# An antibody Fv against an ACT domain-containing protein

The target is an acetolactate synthase small subunit-like ACT domain-containing protein from unclassified Acidobacteriota, of which the sequence here may represent one domain.

Target sequence: MHGIAIYFFNIPGAMMRVLNCFTRRGLIIQAVWCAPLGDRHRATVLVEAKAITVEQIVRELKSTVGVDSVQVLEKPQAEQLTQSHAEVTNGTNGSTVVKLSGPAEENRYLLEWLGAK

Starting Fv: VH: QVQLQESGPGLVKPSQTLSLTCTVSAYSITGGFDWNWIRQHPGKGLEWIGYINGDGITNYNPSLKSRVTISRDTSKNQFSLKLSSVTAADTAVYYCARLSTLLRDQSWGQGTTLTVSS VL: DIQMTQSPSSLSASVGDRVTITCRASQNIYRVLAWYQQKPGKVPKPLIYSASKLESGVPSRFSGSGSGTDFTLTISSLQPEDVATYFCHQSMKIPKTFGAGTKLELK

Predicted structure:
């Protein structure tokens, strides 16, 4: 299991080009998180692949139009990402409660995107 | 407002390593932007040196890559430039900046002049 | 490398004139372009982001347009305080690059 963080400008077709680097190899994407981050978008992709295949994907991503930076996540971070989720429930008196579990970095991005100022 | 301030020596001898530090206030350098070093030679345009992003990834101008290291100290909210083996050609005003091309909220330091002289 | 070619390299204009400065990228950079103003002895000041959007506090006489490879900065009615050098900047591809600048002077 490998986690790959991709920083890209959200220009036409950029997200699809990023994901295609994985799917054209026939890899099953286990999970994707993507949200705005500064003047970029950050996509975090979880995939099962051999280390050499990950190296090839990283090289292709770095040459992909719109992609600015790519990082292979450390193994403990990648394993934590497989457990990330958000639960949305109605609170007492009509309020909305969002319960987050998983790595703090990914949850922070989700909270910022959902409407934190 | 995000504020950036460069610090470091104003004079460095040839062959030494230039070391500059940028102190950032009112925004964490682990946020979402890239933290850049840019220089301007006397009477000339701007040259991008490199950046370190919020997750610690660095990218450098290929023309300088063999001599440049950008690093950070997140506990002090600082990022730094080291430029090795300097020559008179490295004399310039050095800026740190949070660049943002698709979104507003760019911020530049005031710049620090580096002179390389015997 | 993406080369950013500005023209003209310098120009003179009178107060009240409409001023147009162009920037051409050697490759498609979509709208990943910013404009900066730099006065002598001062740090570059951001003017335009995303090719056409004004930075906070920038007078409405400034505007940007274009996408792809051809971009324009326009000052609708030149003021004395607009005398400066103007730079375009692309950040889409490493190395990030700046135009050589357009020096704007009063007649």
């Amino acid at each position: 299991m490998h986690g790959i963080a991709i920083y890209f400008f959200n220009i036409p077709g950029a997200m699809m080009r990023v994901l295609n680097c994985f799917t054209r190899r026939g890899l099953i994407i286990q999970a994707v998180w993507c949200a705005p981050l500064g003047d970029r978008h950050r996509a975090t992709v979880l995939v099962e692949a051999k280390a050499i295949t990950v190296e090839q994907i990283v090289r292709e991503l770095k040459s992909t139009v719109g992609v600015d930076s790519v990082q292979v996540l450390e193994k403990p971070q990648a394993e934590q990402l497989t457990q990330s989720h958000a639960e949305v429930t109605n609170g007492t008196n009509g309020s909305t409660v969002v319960k987050l579990s998983g790595p703090a970095e990914e949850n922070r991005y989700l909270l910022e995107w959902l409407g934190a100022k | 407002q995000v504020q950036l301030q460069e610090s470091g020596p104003g004079l460095v001898k040839p062959s030494q390593t230039l070391s500059l530090t940028c102190t950032v206030s009112a925004y964490s350098i682990t946020g979402g932007f890239d933290w850049n070093w840019i220089r301007q030679h006397p009477g000339k345009g701007l040259e991008w040196i490199g950046y370190i992003n919020g997750d610690g990834i660095t990218n450098y101008n290929p023309s300088l890559k063999s001599r440049v290291t950008i690093s950070r100290d997140t506990s002090k909210n600082q990022f730094s430039l080291k430029l090795s083996s300097v020559t008179a050609a490295d004399t310039a005003v050095y800026y740190c900046a949070r660049l943002s091309t698709l979104l507003r909220d760019q911020s530049w330091g005031q710049g620090t002049t580096l002179t390389v002289s015997s | 490398d993406i080369q950013m070619t500005q023209s003209p390299s310098s120009l003179s204009a009178s107060v009240g004139d409409r001023v147009t400065i162009t920037c051409r990228a050697s490759q498609n950079i979509y709208r990943v372009l910013a404009w900066y103003q730099q006065k002598p002895g001062k740090v570059p000041k951001p003017l335009i982001y995303s090719a056409s959007k004004l930075e906070s506090g920038v007078p409405s006489r400034f505007s940007g347009s274009g996408s792809g490879t051809d971009f324009t900065l326009t000052i609708s009615s030149l003021q004395p305080e607009d005398v400066a050098t103007y730079f375009c900047h692309q950040s889409m591809k490493i190395p990030k690059t700046f135009g050589a600048g357009t020096k704007l002077e009063l007649k």

The site spans strands and their adjoining loops. Y7, F9, I11, P12 and L37 offer nonpolar surface, while D39, R40, R42 and D68 supply mixed charges. Antibody residues are marked HC (heavy chain) or LC (light chain), and unmarked residues belong to the target. Numbering is sequential along each chain.

At the start, CDR-H2 meets Y7, R42, D68, S69 and Q71, CDR-H1 and CDR-H3 approach G38 to R40, and the light chain covers F9, I11 and P12. All structures are computed, and every effect on binding reflects a calculated interface score rather than an experiment. Each mutant is made from, and compared with, the best design so far, called the reference.

## 1. HC F33Y

HC F33Y is about level with the reference by the score. Either ring rests against G38, and the added hydroxyl finds no hydrogen-bond partner on the target. Phenylalanine stays.

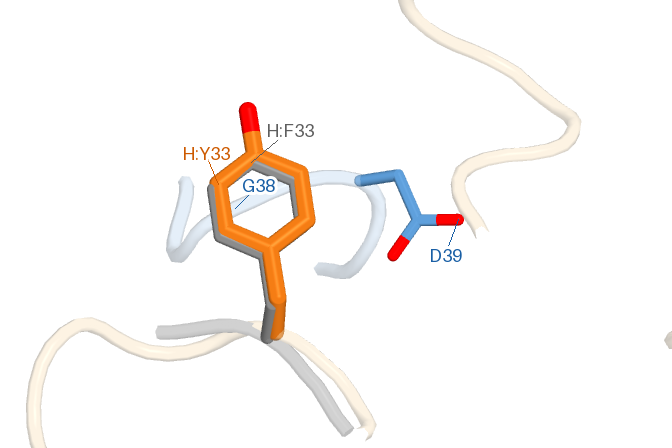
HC F33Y beside G38 and D39, with the old side chain gray, the new one orange and target residues blue. Only one of the repeated predictions is pictured each time, with dashes for its possible hydrogen bonds; the text follows the consensus of the predictions, so the two can differ.

## 2. HC T30Y + HC G32R

The mutant HC T30Y + HC G32R is inferior by the score and is dropped. Both original residues only graze the target. HC Y30 now hydrogen-bonds to E105 and lies against R108, while HC R32 reaches E112 and pairs its backbone with that of G38. These additions bring no net benefit, perhaps because the loop needs the small size or flexibility of glycine, although the pair does not isolate that effect.

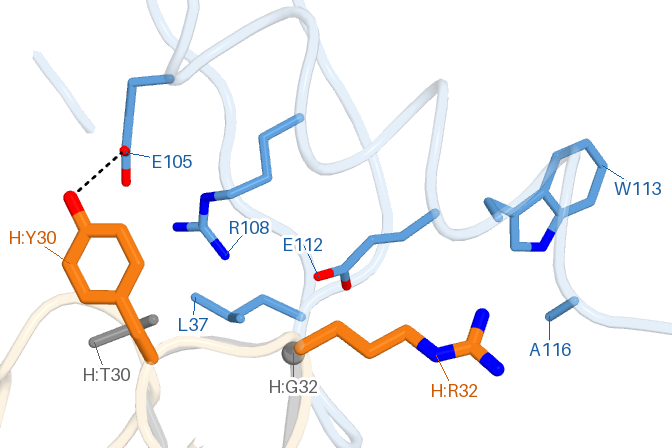
HC T30Y + HC G32R near E105, R108 and E112, with the old binder laid onto the new pose.

## 3. LC M92F

LC M92F leaves the score essentially unchanged. Methionine brushes F9, I11 and V65, whereas phenylalanine settles against F9, I11 and G66. The contacts do not explain why this fuller packing earns nothing, and the reference stands.

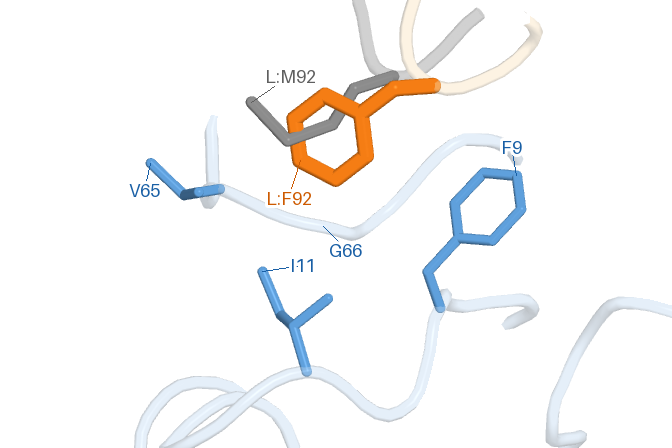
LC M92F among F9, I11, V65 and G66.

## 4. HC Y51L

By the score, HC Y51L is far inferior. The tyrosine hydrogen-bonds to D68 and S69, which a leucine side chain cannot do, and the mutant has no reliable modelled placement. The ring probably holds its hydroxyl where this polar patch needs it, and tyrosine is retained.

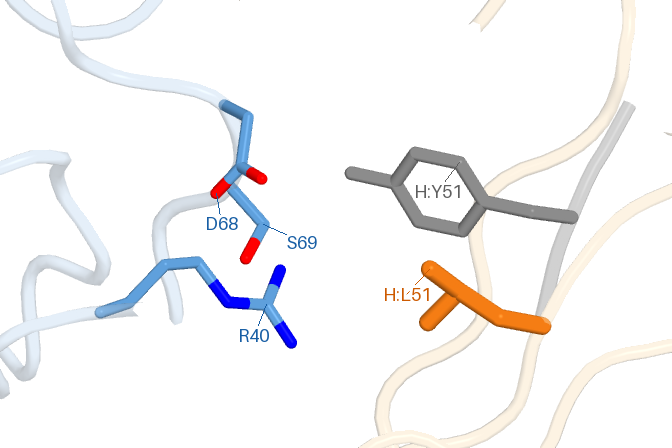
HC Y51L beside R40, D68 and S69.

## 5. HC I57T

HC I57T proves greatly inferior by the score and is discarded. Isoleucine lies against Y7 and Q71, but with threonine the complex cannot be predicted with confidence. Threonine keeps the branched shape while adding a hydroxyl, which suggests that nonpolar character matters here.

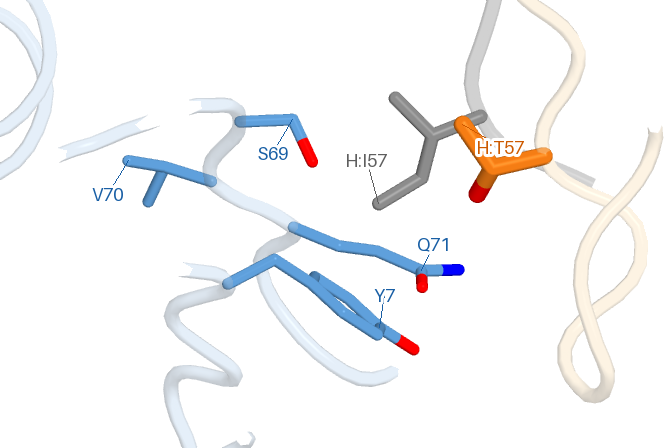
HC I57T near Y7, S69, V70 and Q71.

## 6. HC I57K + HC N59Q

Together, HC I57K + HC N59Q are far inferior by the score, and neither is kept. A flexible, charged chain replaces the isoleucine next to Y7, and the amide that bonds to S69 is lengthened. Either could unsettle CDR-H2, but no dependable structure emerges to show how.

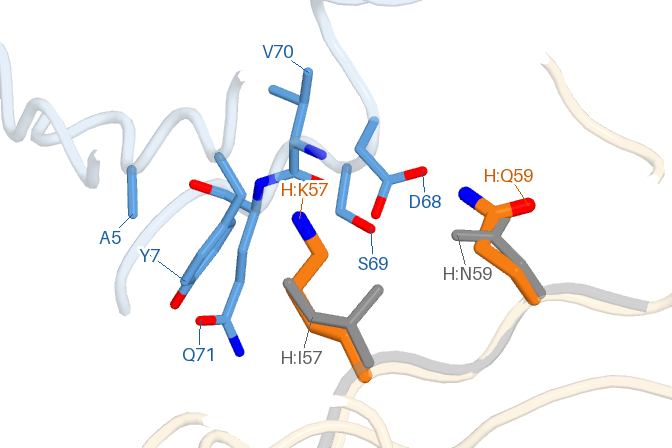
HC I57K + HC N59Q near Y7, D68, S69 and Q71, with the mutant laid onto the earlier pose.

## 7. HC N53D

HC N53D is also far inferior by the score. The asparagine only skims Y7 and S69, yet its similarly sized acid leaves the docking uncertain. A negative charge may be unwelcome in a loop that already carries HC D55 and faces D68. Asparagine remains.

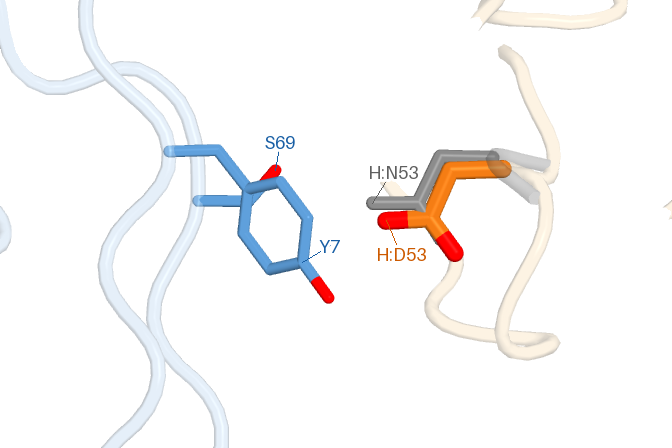
HC N53D near Y7 and S69, with the mutant laid onto the earlier pose.

## 8. HC L103T + LC S91A

HC L103T + LC S91A is superior by the score and becomes the reference. HC T103 rests on D39 as leucine does, and LC A91, like serine, makes only glancing contact with F9. Elsewhere, LC M92 gains packing against I11, and LC K96 loses its salt bridge to D68. A small polar residue may suit the acidic D39 better than leucine, but neither replacement can be credited alone.

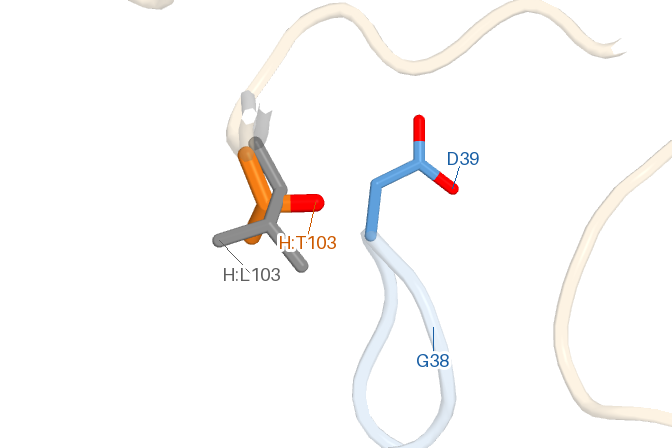
HC L103T beside G38 and D39.

## 9. HC G32T + HC N59Q

With HC G32T + HC N59Q, the design is much inferior by the score, so the reference holds. HC T32 meets L37, Y109 and E112, where glycine has only faint contact around G38. HC Q59 bonds to the D68 backbone instead of S69, and HC Y51 also loses S69. The cost could lie in filling the glycine position, lengthening the amide, or both.

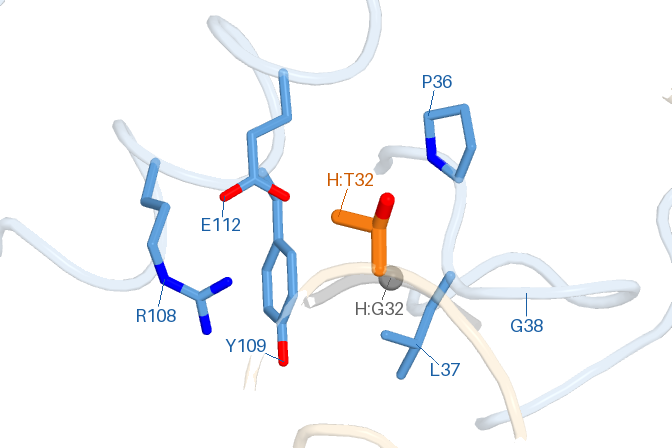
HC G32T near L37, G38, Y109 and E112, with the old binder laid onto the new pose.

## 10. HC I57V + LC M92L

The score rates HC I57V + LC M92L superior, and both replacements are carried forward. HC V57 keeps contact with Q71 but gives up Y7 and S69, while the packing at LC 92 moves from I11 to F9. HC Y51 and HC N59 lose their hydrogen bonds to S69, so those bonds appear dispensable.

Valine has nearly the shape of threonine, and its acceptance suggests that polarity, more than size, is the trouble in mutant 5. Which replacement supplies the gain is unresolved.

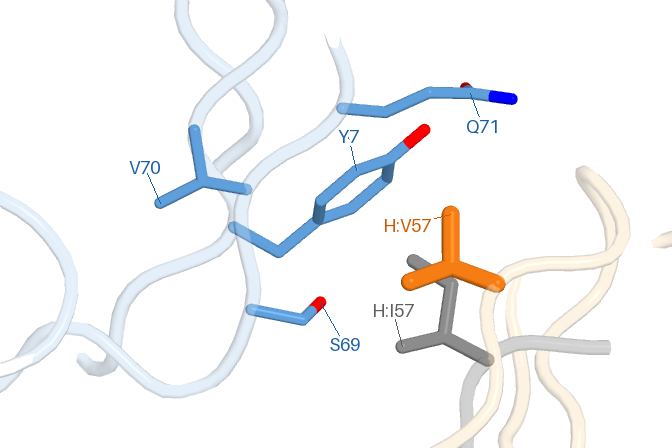
HC I57V beside Y7, S69, V70 and Q71.

## 11. HC N53F + HC T101D

HC N53F + HC T101D is far inferior by the score and is set aside, with no trustworthy model of its complex. The ring may crowd Y7 and S69, which asparagine touches lightly. HC T101 makes a backbone hydrogen bond with D39, so an aspartate there could bring like charges together.

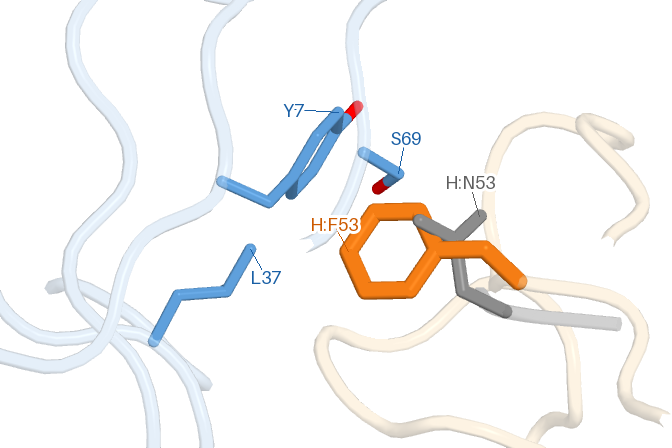
HC N53F near Y7, L37 and S69, with the mutant laid onto the earlier pose.

## 12. HC Y27D + HC L102M

HC Y27D + HC L102M scores on a par with the reference and is not adopted. Neither residue at HC 27 engages the target consistently. HC M102 preserves leucine's contact with F9 and also reaches D39, so either nonpolar chain seems adequate.

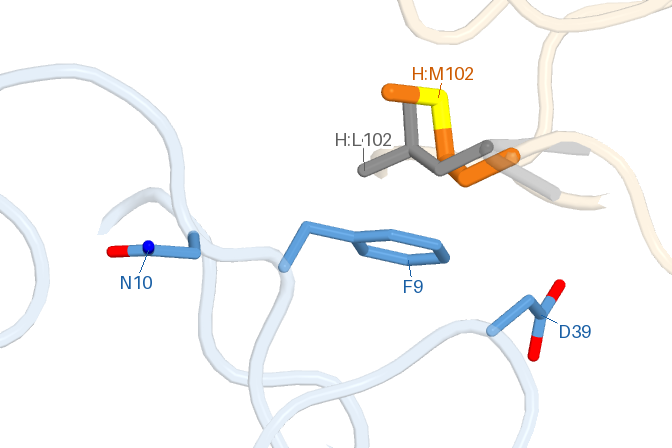
HC L102M beside F9, N10 and D39.

## 13. HC G32L

The single replacement HC G32L is greatly inferior by the score. Where glycine grazes L37 and G38, leucine presses against L37, Y109 and E112, and HC T103 loses its packing on D39. As mutants 2 and 9 also suggest, a side chain here may disturb how the loops seat, despite the surface it adds. Glycine is kept.

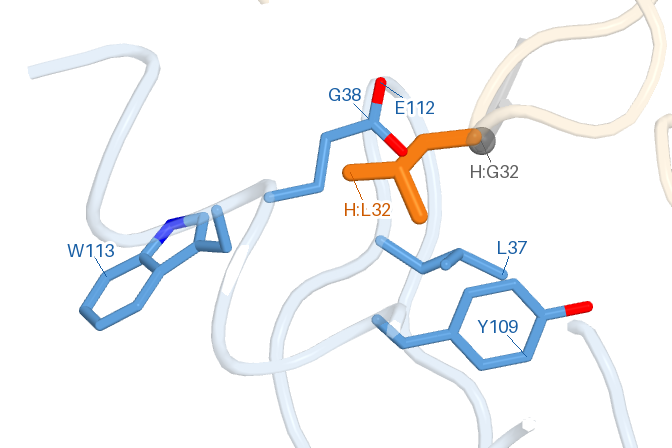
HC G32L near L37, G38, Y109 and E112, with the old binder laid onto the new pose.

## 14. HC N59F + LC L92V

HC N59F + LC L92V comes out far inferior by the score and is rejected. HC F59 trades a hydrogen bond to the D68 backbone for packing against Y7, D68 and S69. LC V92 stays on F9 and adds a backbone hydrogen bond with R40. The antibody shifts, parting HC F33 from G38 and breaking the salt bridge between HC D34 and R40, possibly to make room for the new ring.

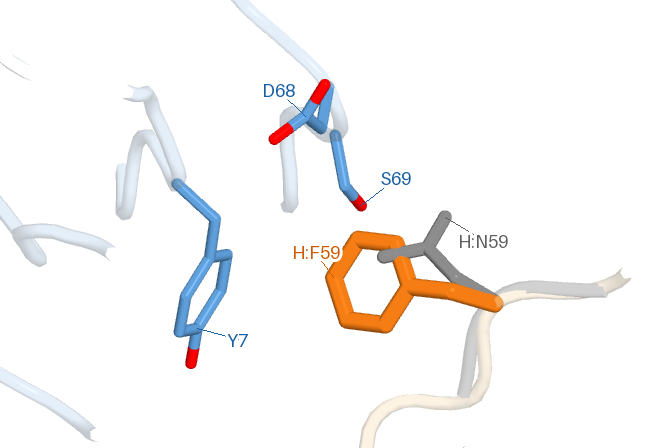
HC N59F near Y7, D68 and S69, with the old binder laid onto the new pose.

## 15. HC D34W

HC D34W is superior by the score and gives the new reference. Aspartate forms a salt bridge with R40 but also sits close to the acidic D39 and D68. Tryptophan instead lies against Y7, L37 and R40. In addition, HC V57 regains Y7, and HC L102 makes a backbone hydrogen bond with D39. Relief of repulsion and the packing of a broad ring probably outweigh the lost ion pair.

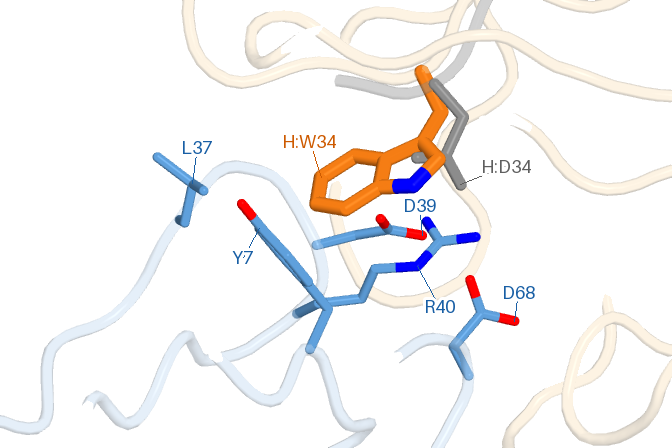
HC D34W among Y7, L37, D39, R40 and D68.

## 16. HC G31S + HC F33Y

HC G31S + HC F33Y makes little difference to the score, and the reference is unchanged. HC S31 brushes R108 and E112, where glycine has no lasting contact, while HC Y33 no longer rests steadily on G38. As in mutant 1, the hydroxyl offers no evident advantage.

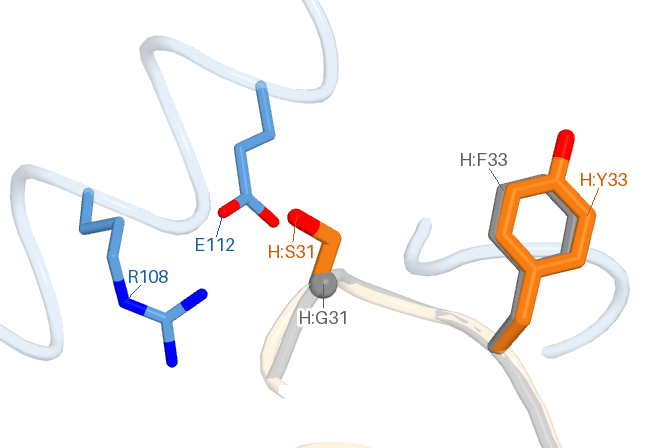
HC G31S + HC F33Y with R108 and E112, the old binder laid onto the new pose.

## 17. HC N59Y + LC Y30T

By the score, HC N59Y + LC Y30T is far inferior, and it is not retained. HC Y59 leans on S69 in place of asparagine's bond to the D68 backbone. LC T30 scarcely reaches I11, whereas tyrosine covers both I11 and P12. Either loss could account for the decline.

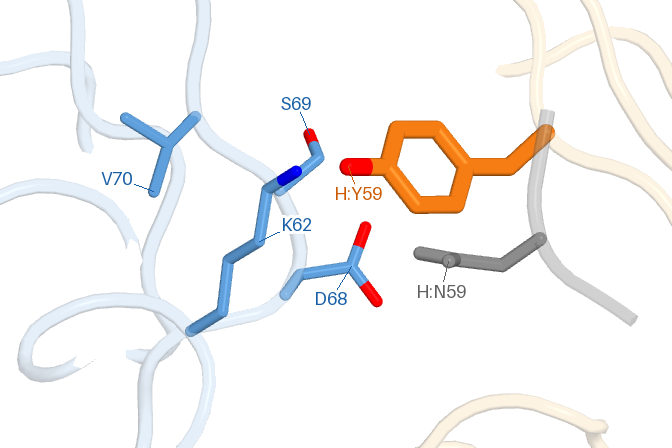
HC N59Y near K62, D68, S69 and V70.

## What the target wants from a binder

The best design is mutant 15, which carries HC D34W + HC I57V + HC L103T + LC S91A + LC M92L. It is far superior to the start by the score, and its interface is predicted with confidence.

Final Fv: VH: QVQLQESGPGLVKPSQTLSLTCTVSAYSITGGFWWNWIRQHPGKGLEWIGYINGDGVTNYNPSLKSRVTISRDTSKNQFSLKLSSVTAADTAVYYCARLSTLTRDQSWGQGTTLTVSS VL: DIQMTQSPSSLSASVGDRVTITCRASQNIYRVLAWYQQKPGKVPKPLIYSASKLESGVPSRFSGSGSGTDFTLTISSLQPEDVATYFCHQALKIPKTFGAGTKLELK

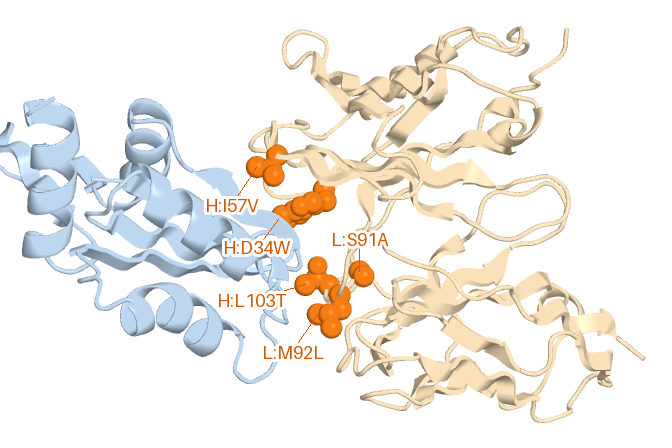
The final complex, with the target pale blue, the binder pale orange and side chains that differ from the start as orange spheres.

Across the strands, the predictions favor tryptophan over an acid at HC 34, against Y7, L37 and R40, and a branched nonpolar residue at HC 57, against Y7 and Q71. Polar partners surround this packing. HC Y51 and HC N59 hydrogen-bond to D68, LC K96 again forms its salt bridge with D68, and HC D55 engages Y7 and R42.

At the loops, the favored design covers F9 with the nonpolar HC L102, LC V32 and LC L92, and lays the ring of LC Y30 over I11 and P12. G38 and D39 are held by backbone hydrogen bonds, with HC F33 against G38 and the small polar HC S100 and HC T103 against D39.

The predictions disfavor replacing HC G32, putting leucine at HC 51, an acid at HC 53 or a polar residue at HC 57. Larger residues at HC 59 also fare poorly, though always alongside another replacement. Added contact alone is a poor guide to predicted binding: extra reach toward R108, Y109 and E112 brings no gain in any mutant that shows it.